The target is a polymerase beta nucleotidyltransferase domain-containing protein from Oscillospiraceae.

Target sequence, possibly a single domain of the protein: MRIFPRRCEGADTLKYIFPSMQKEVQKVIDVIKSIDCIQRIIIFGSAVTLNCGMRSDLDIAVDAPGITDEDEFLRIIRPIKRAVDVETDIIHYNSIQSELLLNEINTKGVDVYDNRVC

Starting minibinder: MEFFEKLSLSELREYAERFIRIAEERGLYRNAYLIRYNAGWAETADQAALVAFHAREELIRNQ

Folding the sequences together gives this model.
């Protein structure tokens, strides 16, 4: 089953990221602009909830539908891991099998980068 | 969230203080701490509005 919303580019969604994480998310955006195979970056988890705290990880879902090989995905996201100064948990959106996780991302996640055609 | 987006930074900080007091009165001390922590990071009205919105929603959930 494949259900996720389409989003127009240009929406200022950084303001929906909790303040302490906004700088780190901007670093992610800056890095991934040069990675053509990434269509969307969705921030979820504690960075988009009141549970955002001092030791929170940055949870990132990467929508890259042309990538089907896990080793290739790990190579693609390495620049993201290098750019961010907090612990990151980066997942391949297109490979998620958990309905609960997918629903959390689709209902509460914040699309901070969207290179899809509206 | 539309309500908070119309408020000034000072009004939003006042709401955050009210939500902290409500959380403390209900014994929700972790929520009170998290509201205070995140409000402390908020330097703009947009940031403070996000904190106030989530604080209110969490308190509604924990009545």
């Amino acid at each position: 089953m494949r259900i996720f919303p389409r989003r127009c580019e240009g929406a200022d969604t950084l303001k929906y990221i909790f303040p302490s994480m906004q700088k780190e998310v901007q670093k992610v955006i800056d890095v991934i602009k040069s990675i053509d195979c990434i269509q969307r970056i969705i921030i979820f988890g504690s960075a988009v909830t009141l549970n955002c705290g001092m030791r929170s990880d940055l949870d990132i879902a990467v929508d890259a539908p042309g990538i089907t090989d896990e080793d290739e995905f790990l190579r693609i996201i390495r620049p993201i891991k290098r750019a961010v100064d907090v612990e990151t948990d980066i997942i391949h959106y297109n490979s998620i099998q958990s309905e609960l996780l997918l629903n959390e991302i689709n209902t509460k996640g914040v699309d901070v980068y969207d290179n899809r055609v509206c | 969230m539309e309500f908070f987006e119309k408020l000034s930074l000072s009004e939003l900080r006042e709401y955050a203080e009210r939500f902290i007091r409500i959380a403390e009165e209900r014994g929700l001390y972790r929520n009170a701490y998290l509201i205070r922590y995140n409000a402390g990071w908020a330097e703009t009205a947009d940031q403070a509005a996000l904190v106030a919105f989530h604080a209110r929603e969490e308190l509604i959930r924990n009545q």

All structures and binding outcomes described here are computational predictions, and none has been measured.

The first trial makes the edit W41Y in the binder's second helix, where the tryptophan rests against target P19 and S20. The predicted consequence for complex formation is a loss, and the starting design remains the baseline. The variant has no reliable placement on the target. Proline stacks well against aromatic faces, and the smaller tyrosine ring may cover P19 less fully.

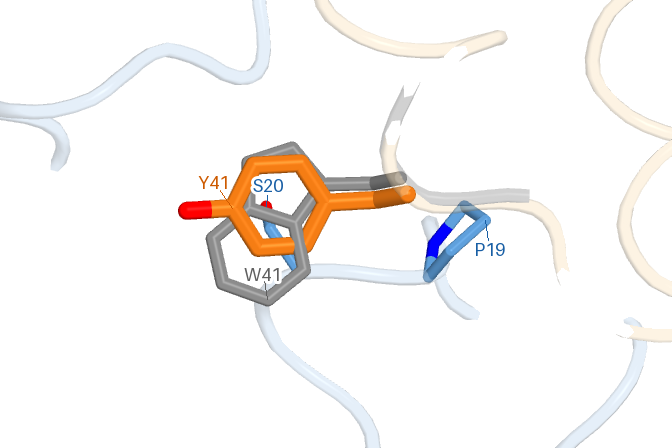
W41Y beside target P19 and S20, with the old side chain in gray, the new one in orange and target residues in blue. These views use one predicted model apiece and draw its polar contacts as dashes; some don't hold up in repeat predictions, and the text doesn't count them.

Trial 2 introduces N31Y, also in helix 2, replacing an asparagine that has no consistent contact with the target. The binder is predicted to hold on more tightly, and this variant becomes the baseline. Y31 reaches target L50, already touched by binder L34, I35 and E58. The larger ring probably helps shield that leucine from water.

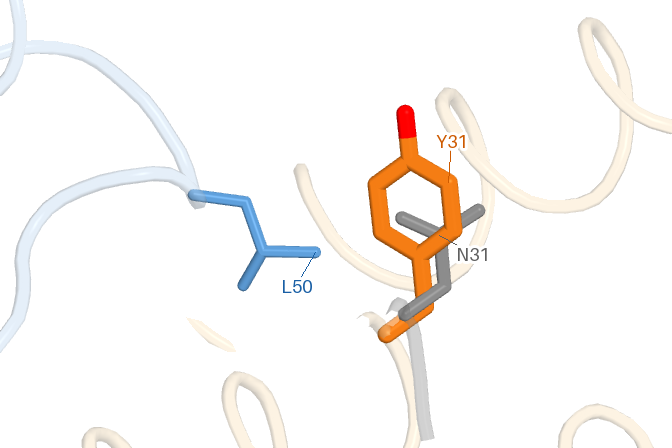
N31Y and target L50.

In trial 3, L50W changes the binder's own L50, in helix 3, which lies against target Y16, I17 and F18. The edit greatly weakens predicted binding and is discarded. No trustworthy complex emerges. Tryptophan preserves the hydrophobic character, so the likelier difficulty is fitting a broad, rigid ring into a space that suits leucine.

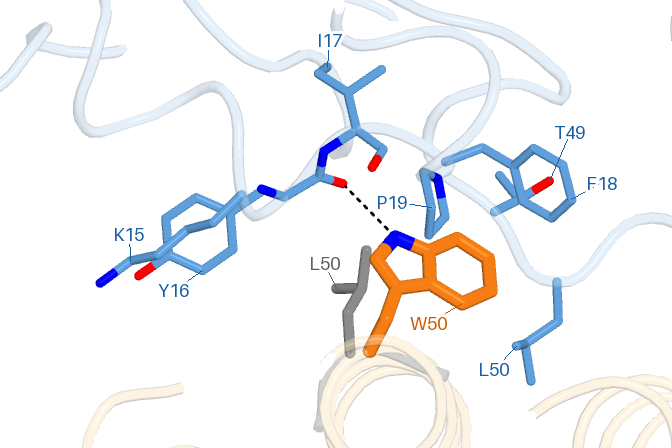
L50W with target residues K15 to P19, T49 and L50.

Trial 4 combines L34K/N38Y in helix 2. Binder L34 touches target L50 and N51, while N38 contacts target F18 and hydrogen-bonds to the backbone of target L50 and C52. The modelled result is a large loss, leaving the baseline unchanged. The binder's position becomes uncertain. Tyrosine cannot readily reproduce the amide's backbone bonds, and lysine brings a charge next to a leucine, so either could be responsible.

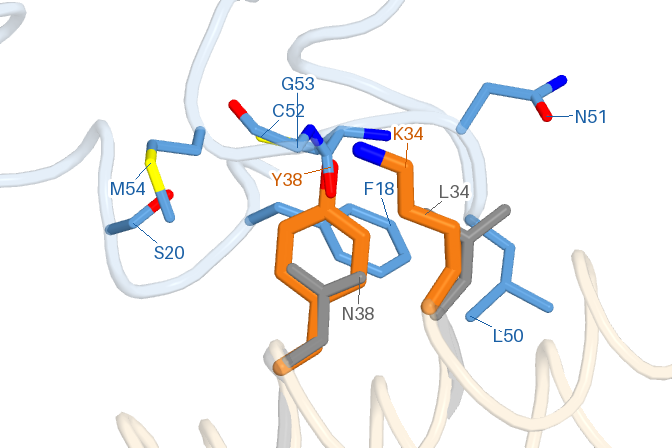
L34K/N38Y laid onto the earlier design's pose, near target F18 and L50 to M54.

Trial 5 makes Q47D/E58Q in helix 3. Binder Q47 lies against target P19 and Q22 and hydrogen-bonds to the latter, and E58 touches target L50. The variant is expected to bind far more loosely than the baseline and is dropped. It lacks a dependable binding mode. Aspartate may be too short to reach Q22, although the charge removed at position 58 could also matter.

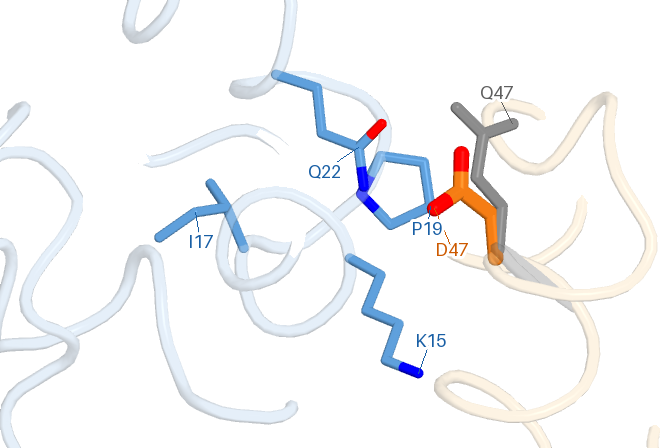
Q47D laid onto the earlier design's pose, with target K15, I17, P19 and Q22.

Trial 6 tests L34N alone, exchanging the leucine that meets target L50 and N51 for a polar residue of similar size. Predicted binding weakens sharply, and the baseline stands. With no credible complex to inspect, the cause is unclear. Giving up nonpolar contact may be costly in this particular sequence if the amide does not settle against a hydrogen-bonding partner.

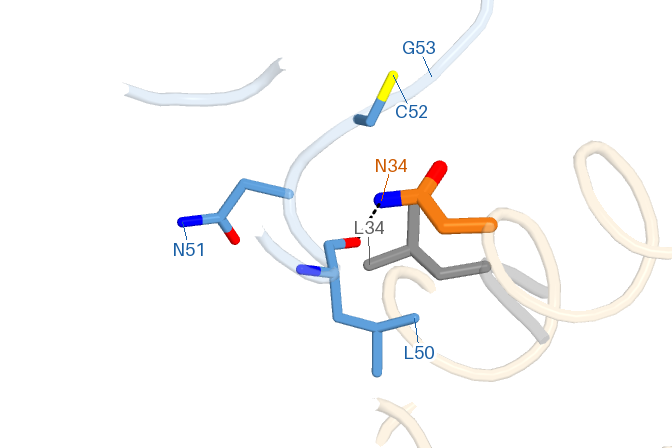
L34N next to target L50, N51, C52 and G53.

Trial 7 moves to helix 1 with I22E/R26Q, at binder positions that have no steady contact with the target. The computed effect is a gain, and both edits enter the baseline. Neither new residue engages the target, but binder V51 now touches target F18. An indirect adjustment of the helices is possible, though the contacts do not establish it or distinguish between the edits.

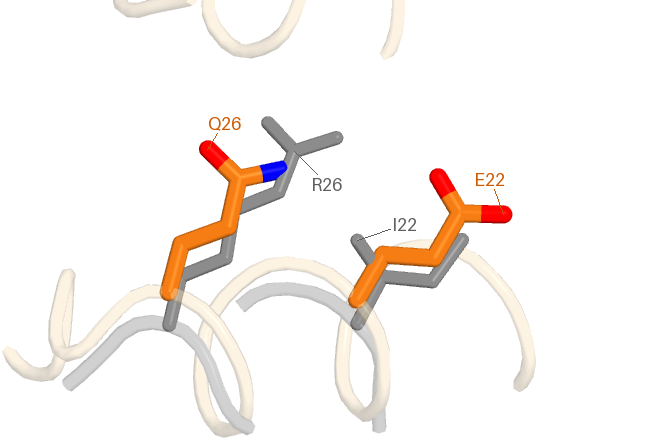
I22E/R26Q, with no target residue close enough to be drawn.

Trial 8 pairs N38Q/E57M. Binder N38 sits against target F18 and bonds to the backbone of target L50 and C52, whereas E57, in helix 3, has no regular partner on the target. The modelled grip is much looser than the baseline's, and the pair is rejected. The variant cannot be placed with confidence. Glutamine keeps the amide but extends it by a methylene, which could misalign the backbone bonds. A contribution from M57 cannot be excluded.

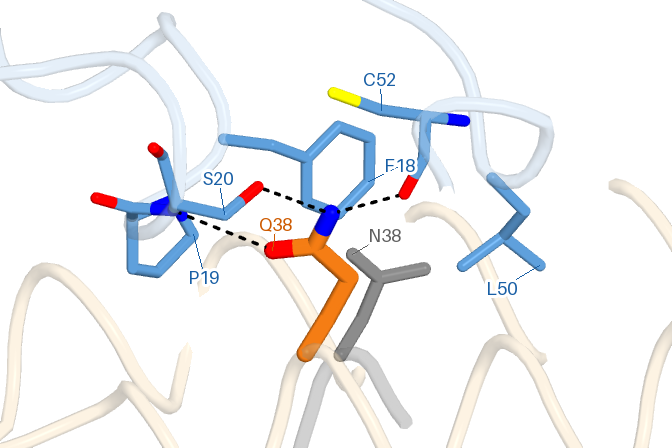
N38Q among target F18, P19, S20, L50 and C52.

Trial 9 applies E5D/E57F. Binder E5, in a loop near the N terminus, forms a salt bridge with target K15 in the baseline, and E57 makes no sustained target contact. Predicted binding falls steeply, so neither edit is kept. No well-defined complex is obtained. The shorter aspartate might miss K15, or phenylalanine might be unfavorable at a previously charged site.

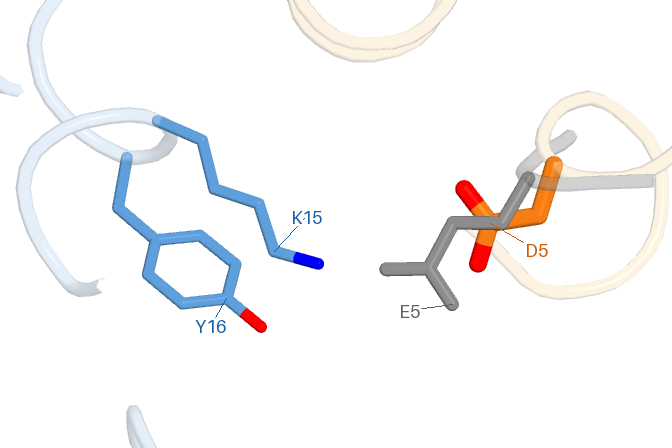
E5D with target K15 and Y16.

In trial 10, N38E/Q47N alters the binder asparagine that bonds to the backbone of target L50 and C52, together with the glutamine that bonds to target Q22. The prediction is a large loss, and the baseline is retained. The binding geometry is again unresolved. Glutamate's carboxylate cannot donate a hydrogen bond as an amide does, and asparagine shortens the reach toward Q22, so both polar attachments may suffer.

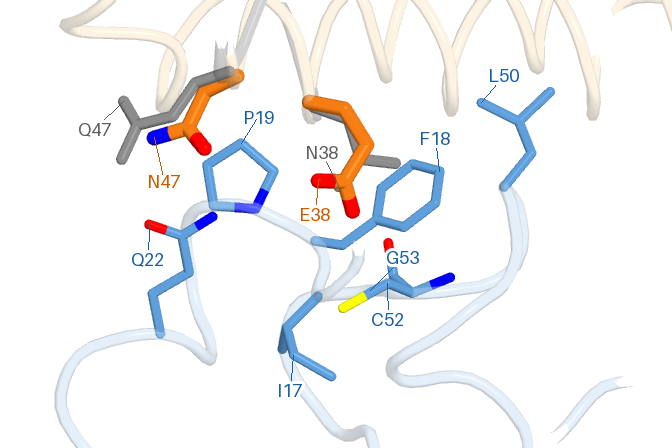
N38E/Q47N laid onto the earlier design's pose, near target F18, P19, Q22, L50 and C52.

Trial 11 returns to L34N, with binder L34 still against target L50 and N51 but with I22E/R26Q now present. The binder is predicted to hold the target more tightly than the baseline does, and the edit is adopted. N34 hydrogen-bonds to the backbone of target L50 and touches C52. Binder N38 gives up its own bond to that leucine, bonding instead to the backbone of target S20 and contacting P19. Binder Y37 also reaches S20, while V51 loses F18.

N34 appears to take over a backbone bond and free N38 for another partner. Only the helix 1 edits separate this variant from that of trial 6, so the reversal suggests a dependence on the surrounding sequence, or some instability in the predictions themselves.

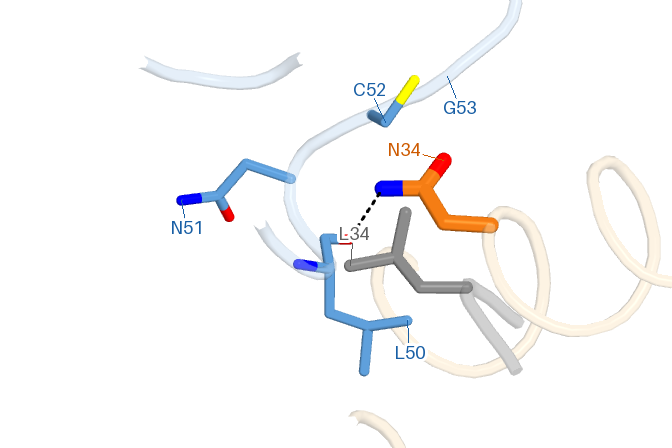
L34N alongside target residues L50 to G53.

Trial 12 makes Y37F, removing the hydroxyl from a helix 2 tyrosine that contacts target S20, G53 and M54. The edit weakens computed binding severely and is not carried forward. F37 keeps G53 and M54 but loses S20. Binder N34 trades its bond to the target L50 backbone for one to N51, leaves C52 and lies against the leucine. Binder N38 resumes bonding to that backbone, and Y31 loses its contact with target L50. The hydroxyl therefore seems to support the arrangement reached in trial 11, perhaps by offering S20 a polar neighbor.

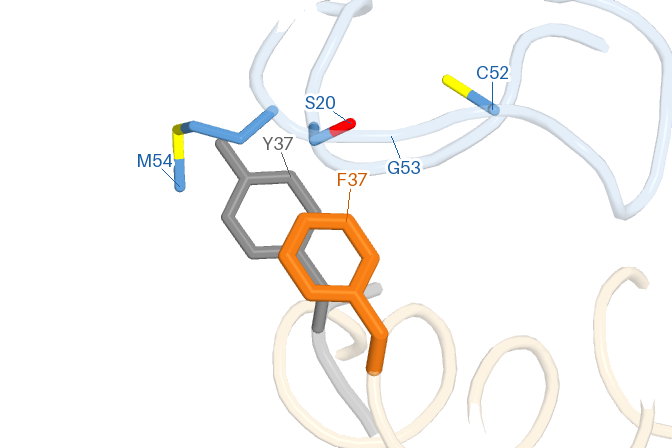
Y37F with target S20, C52, G53 and M54.

Trial 13 introduces K6R/A48L, in the binder's N-terminal loop and helix 3 respectively, where neither original residue steadily touches the target. The expected consequence is a gain, and the pair joins the baseline. The new side chains also stay clear of the target, so contacts offer no explanation. Leucine might improve packing within the binder, but this trial cannot separate the edits.

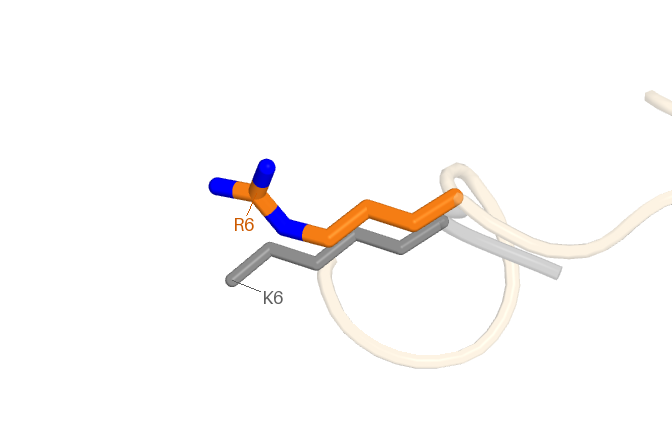
K6R, with no target residue within drawing range.

Trial 14 combines N38P/D46T. Binder N38 now touches target F18 and P19 and bonds to the backbone of S20 and C52, as well as to the S20 side chain. D46, in helix 3, only grazes target K15. The variant is predicted to bind much more loosely and is set aside. It has no convincing placement. Proline removes the side-chain hydrogen bonds and tends to distort helices, making it the likelier cause, although D46T is not tested alone.

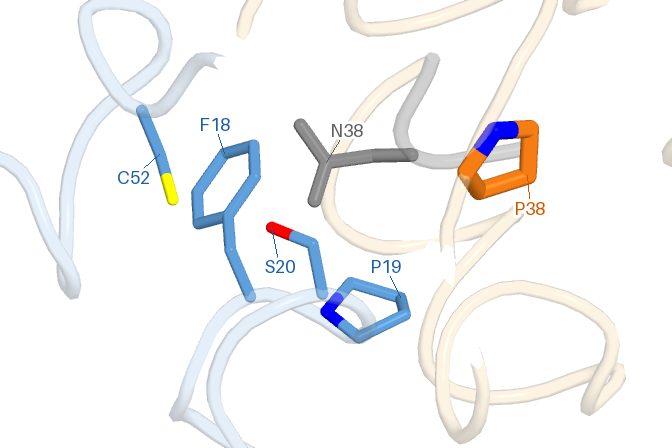
N38P laid onto the earlier design's pose, with target F18, P19, S20 and C52.

Trial 15 makes E2S/F53E, at a loop position and a helix 3 position of the binder, both without lasting target contacts. Modelled binding strengthens, giving a new baseline. Neither S2 nor E53 acquires such a contact. Glutamate may suit position 53 better than an aromatic ring if the site faces water, but the interface does not account for the gain, and neither edit can be credited individually.

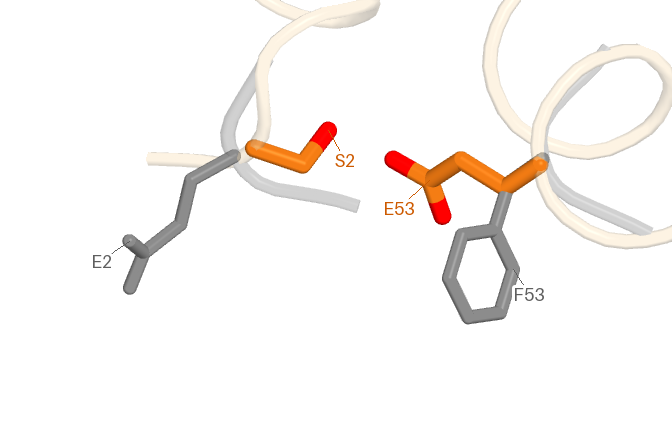
E2S/F53E, with no target residue near enough to show.

Trial 16 tests Y37R/Q47D. Binder Y37 covers target S20, G53 and M54, and Q47 touches target P19 and bonds to Q22. The predicted effect is a large loss, and the baseline is unchanged. No reliable complex results. Arginine replaces a flat ring with a flexible, charged chain, while aspartate may fall short of Q22. Either could explain the result.

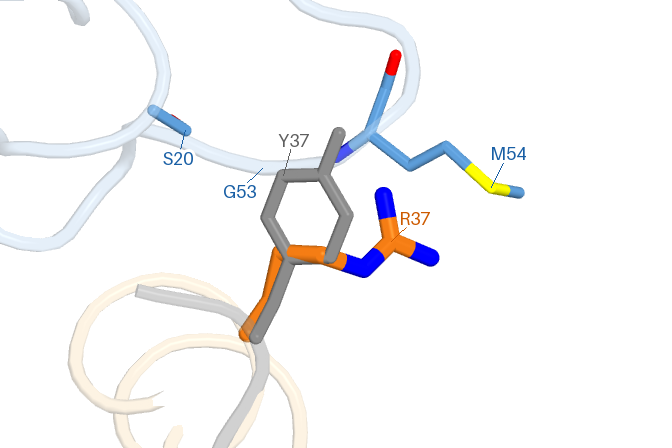
Y37R laid onto the earlier design's pose, beside target S20, G53 and M54.

In trial 17, R6K restores the original lysine at a binder loop position where arginine has no steady target contact. The binder is expected to hold on about as tightly as the baseline, which keeps R6. K6 likewise stays off the target. The two basic residues appear interchangeable here, which points to A48L as the more probable source of the gain in trial 13.

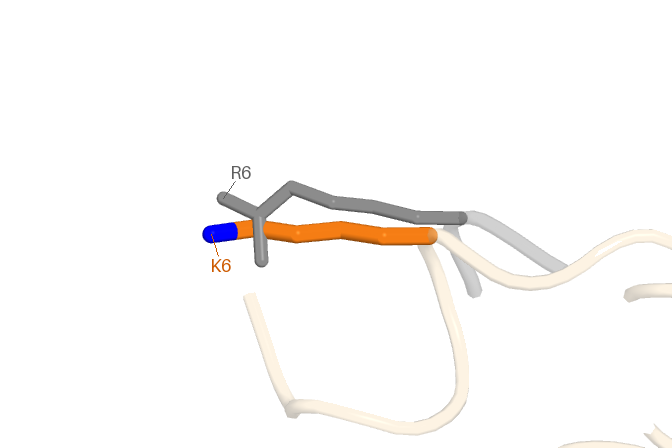
R6K, with no target residue close enough to appear.

The best design overall is that of trial 15, carrying E2S/K6R/I22E/R26Q/N31Y/L34N/A48L/F53E. Its interface is modelled with confidence, and its predicted binding is far better than that of the starting design.

Final sequence: MSFFERLSLSELREYAERFIREAEEQGLYRYAYNIRYNAGWAETADQLALVAEHAREELIRNQ

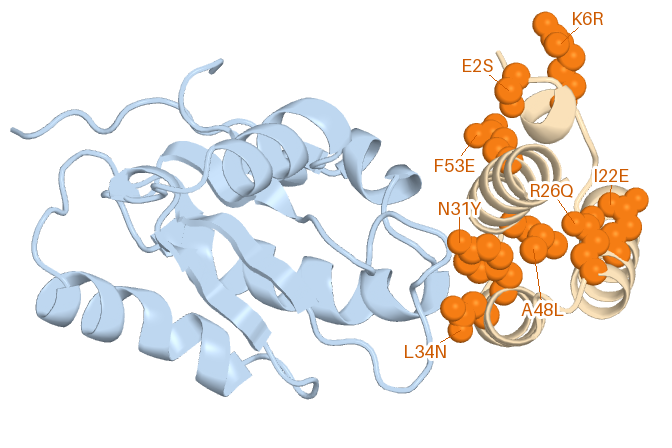
The final complex, with the target in pale blue, the binder in pale orange and side chains that differ from the start as orange spheres.

Against this target, the predictions favor a binder whose second and third helices engage the stretches from Y16 to Q22 and from L50 to M54. Nonpolar contact comes from binder Y31 and I35 on target L50, from W41, A42 and V51 on P19, and from binder L50, V51 and H54 on F18. Binder E58 also borders target L50. Size appears to matter in both directions, with tryptophan preferred over tyrosine at binder position 41 and leucine over tryptophan at 50.

The favored polar contacts are made by neutral side chains of suitable reach. Binder N38 links target S20 to the C52 backbone, Q47 bonds to Q22, and Y37, with its hydroxyl intact, spans S20, G53 and M54. N34 bonds to the target L50 backbone, but is favored only with I22E/R26Q present. Every variant that replaces N38 or shortens Q47 is predicted to bind far worse, so such edits are best avoided, although each is tested only alongside another edit. Other predicted gains come from positions outside the interface, for reasons the contacts leave open.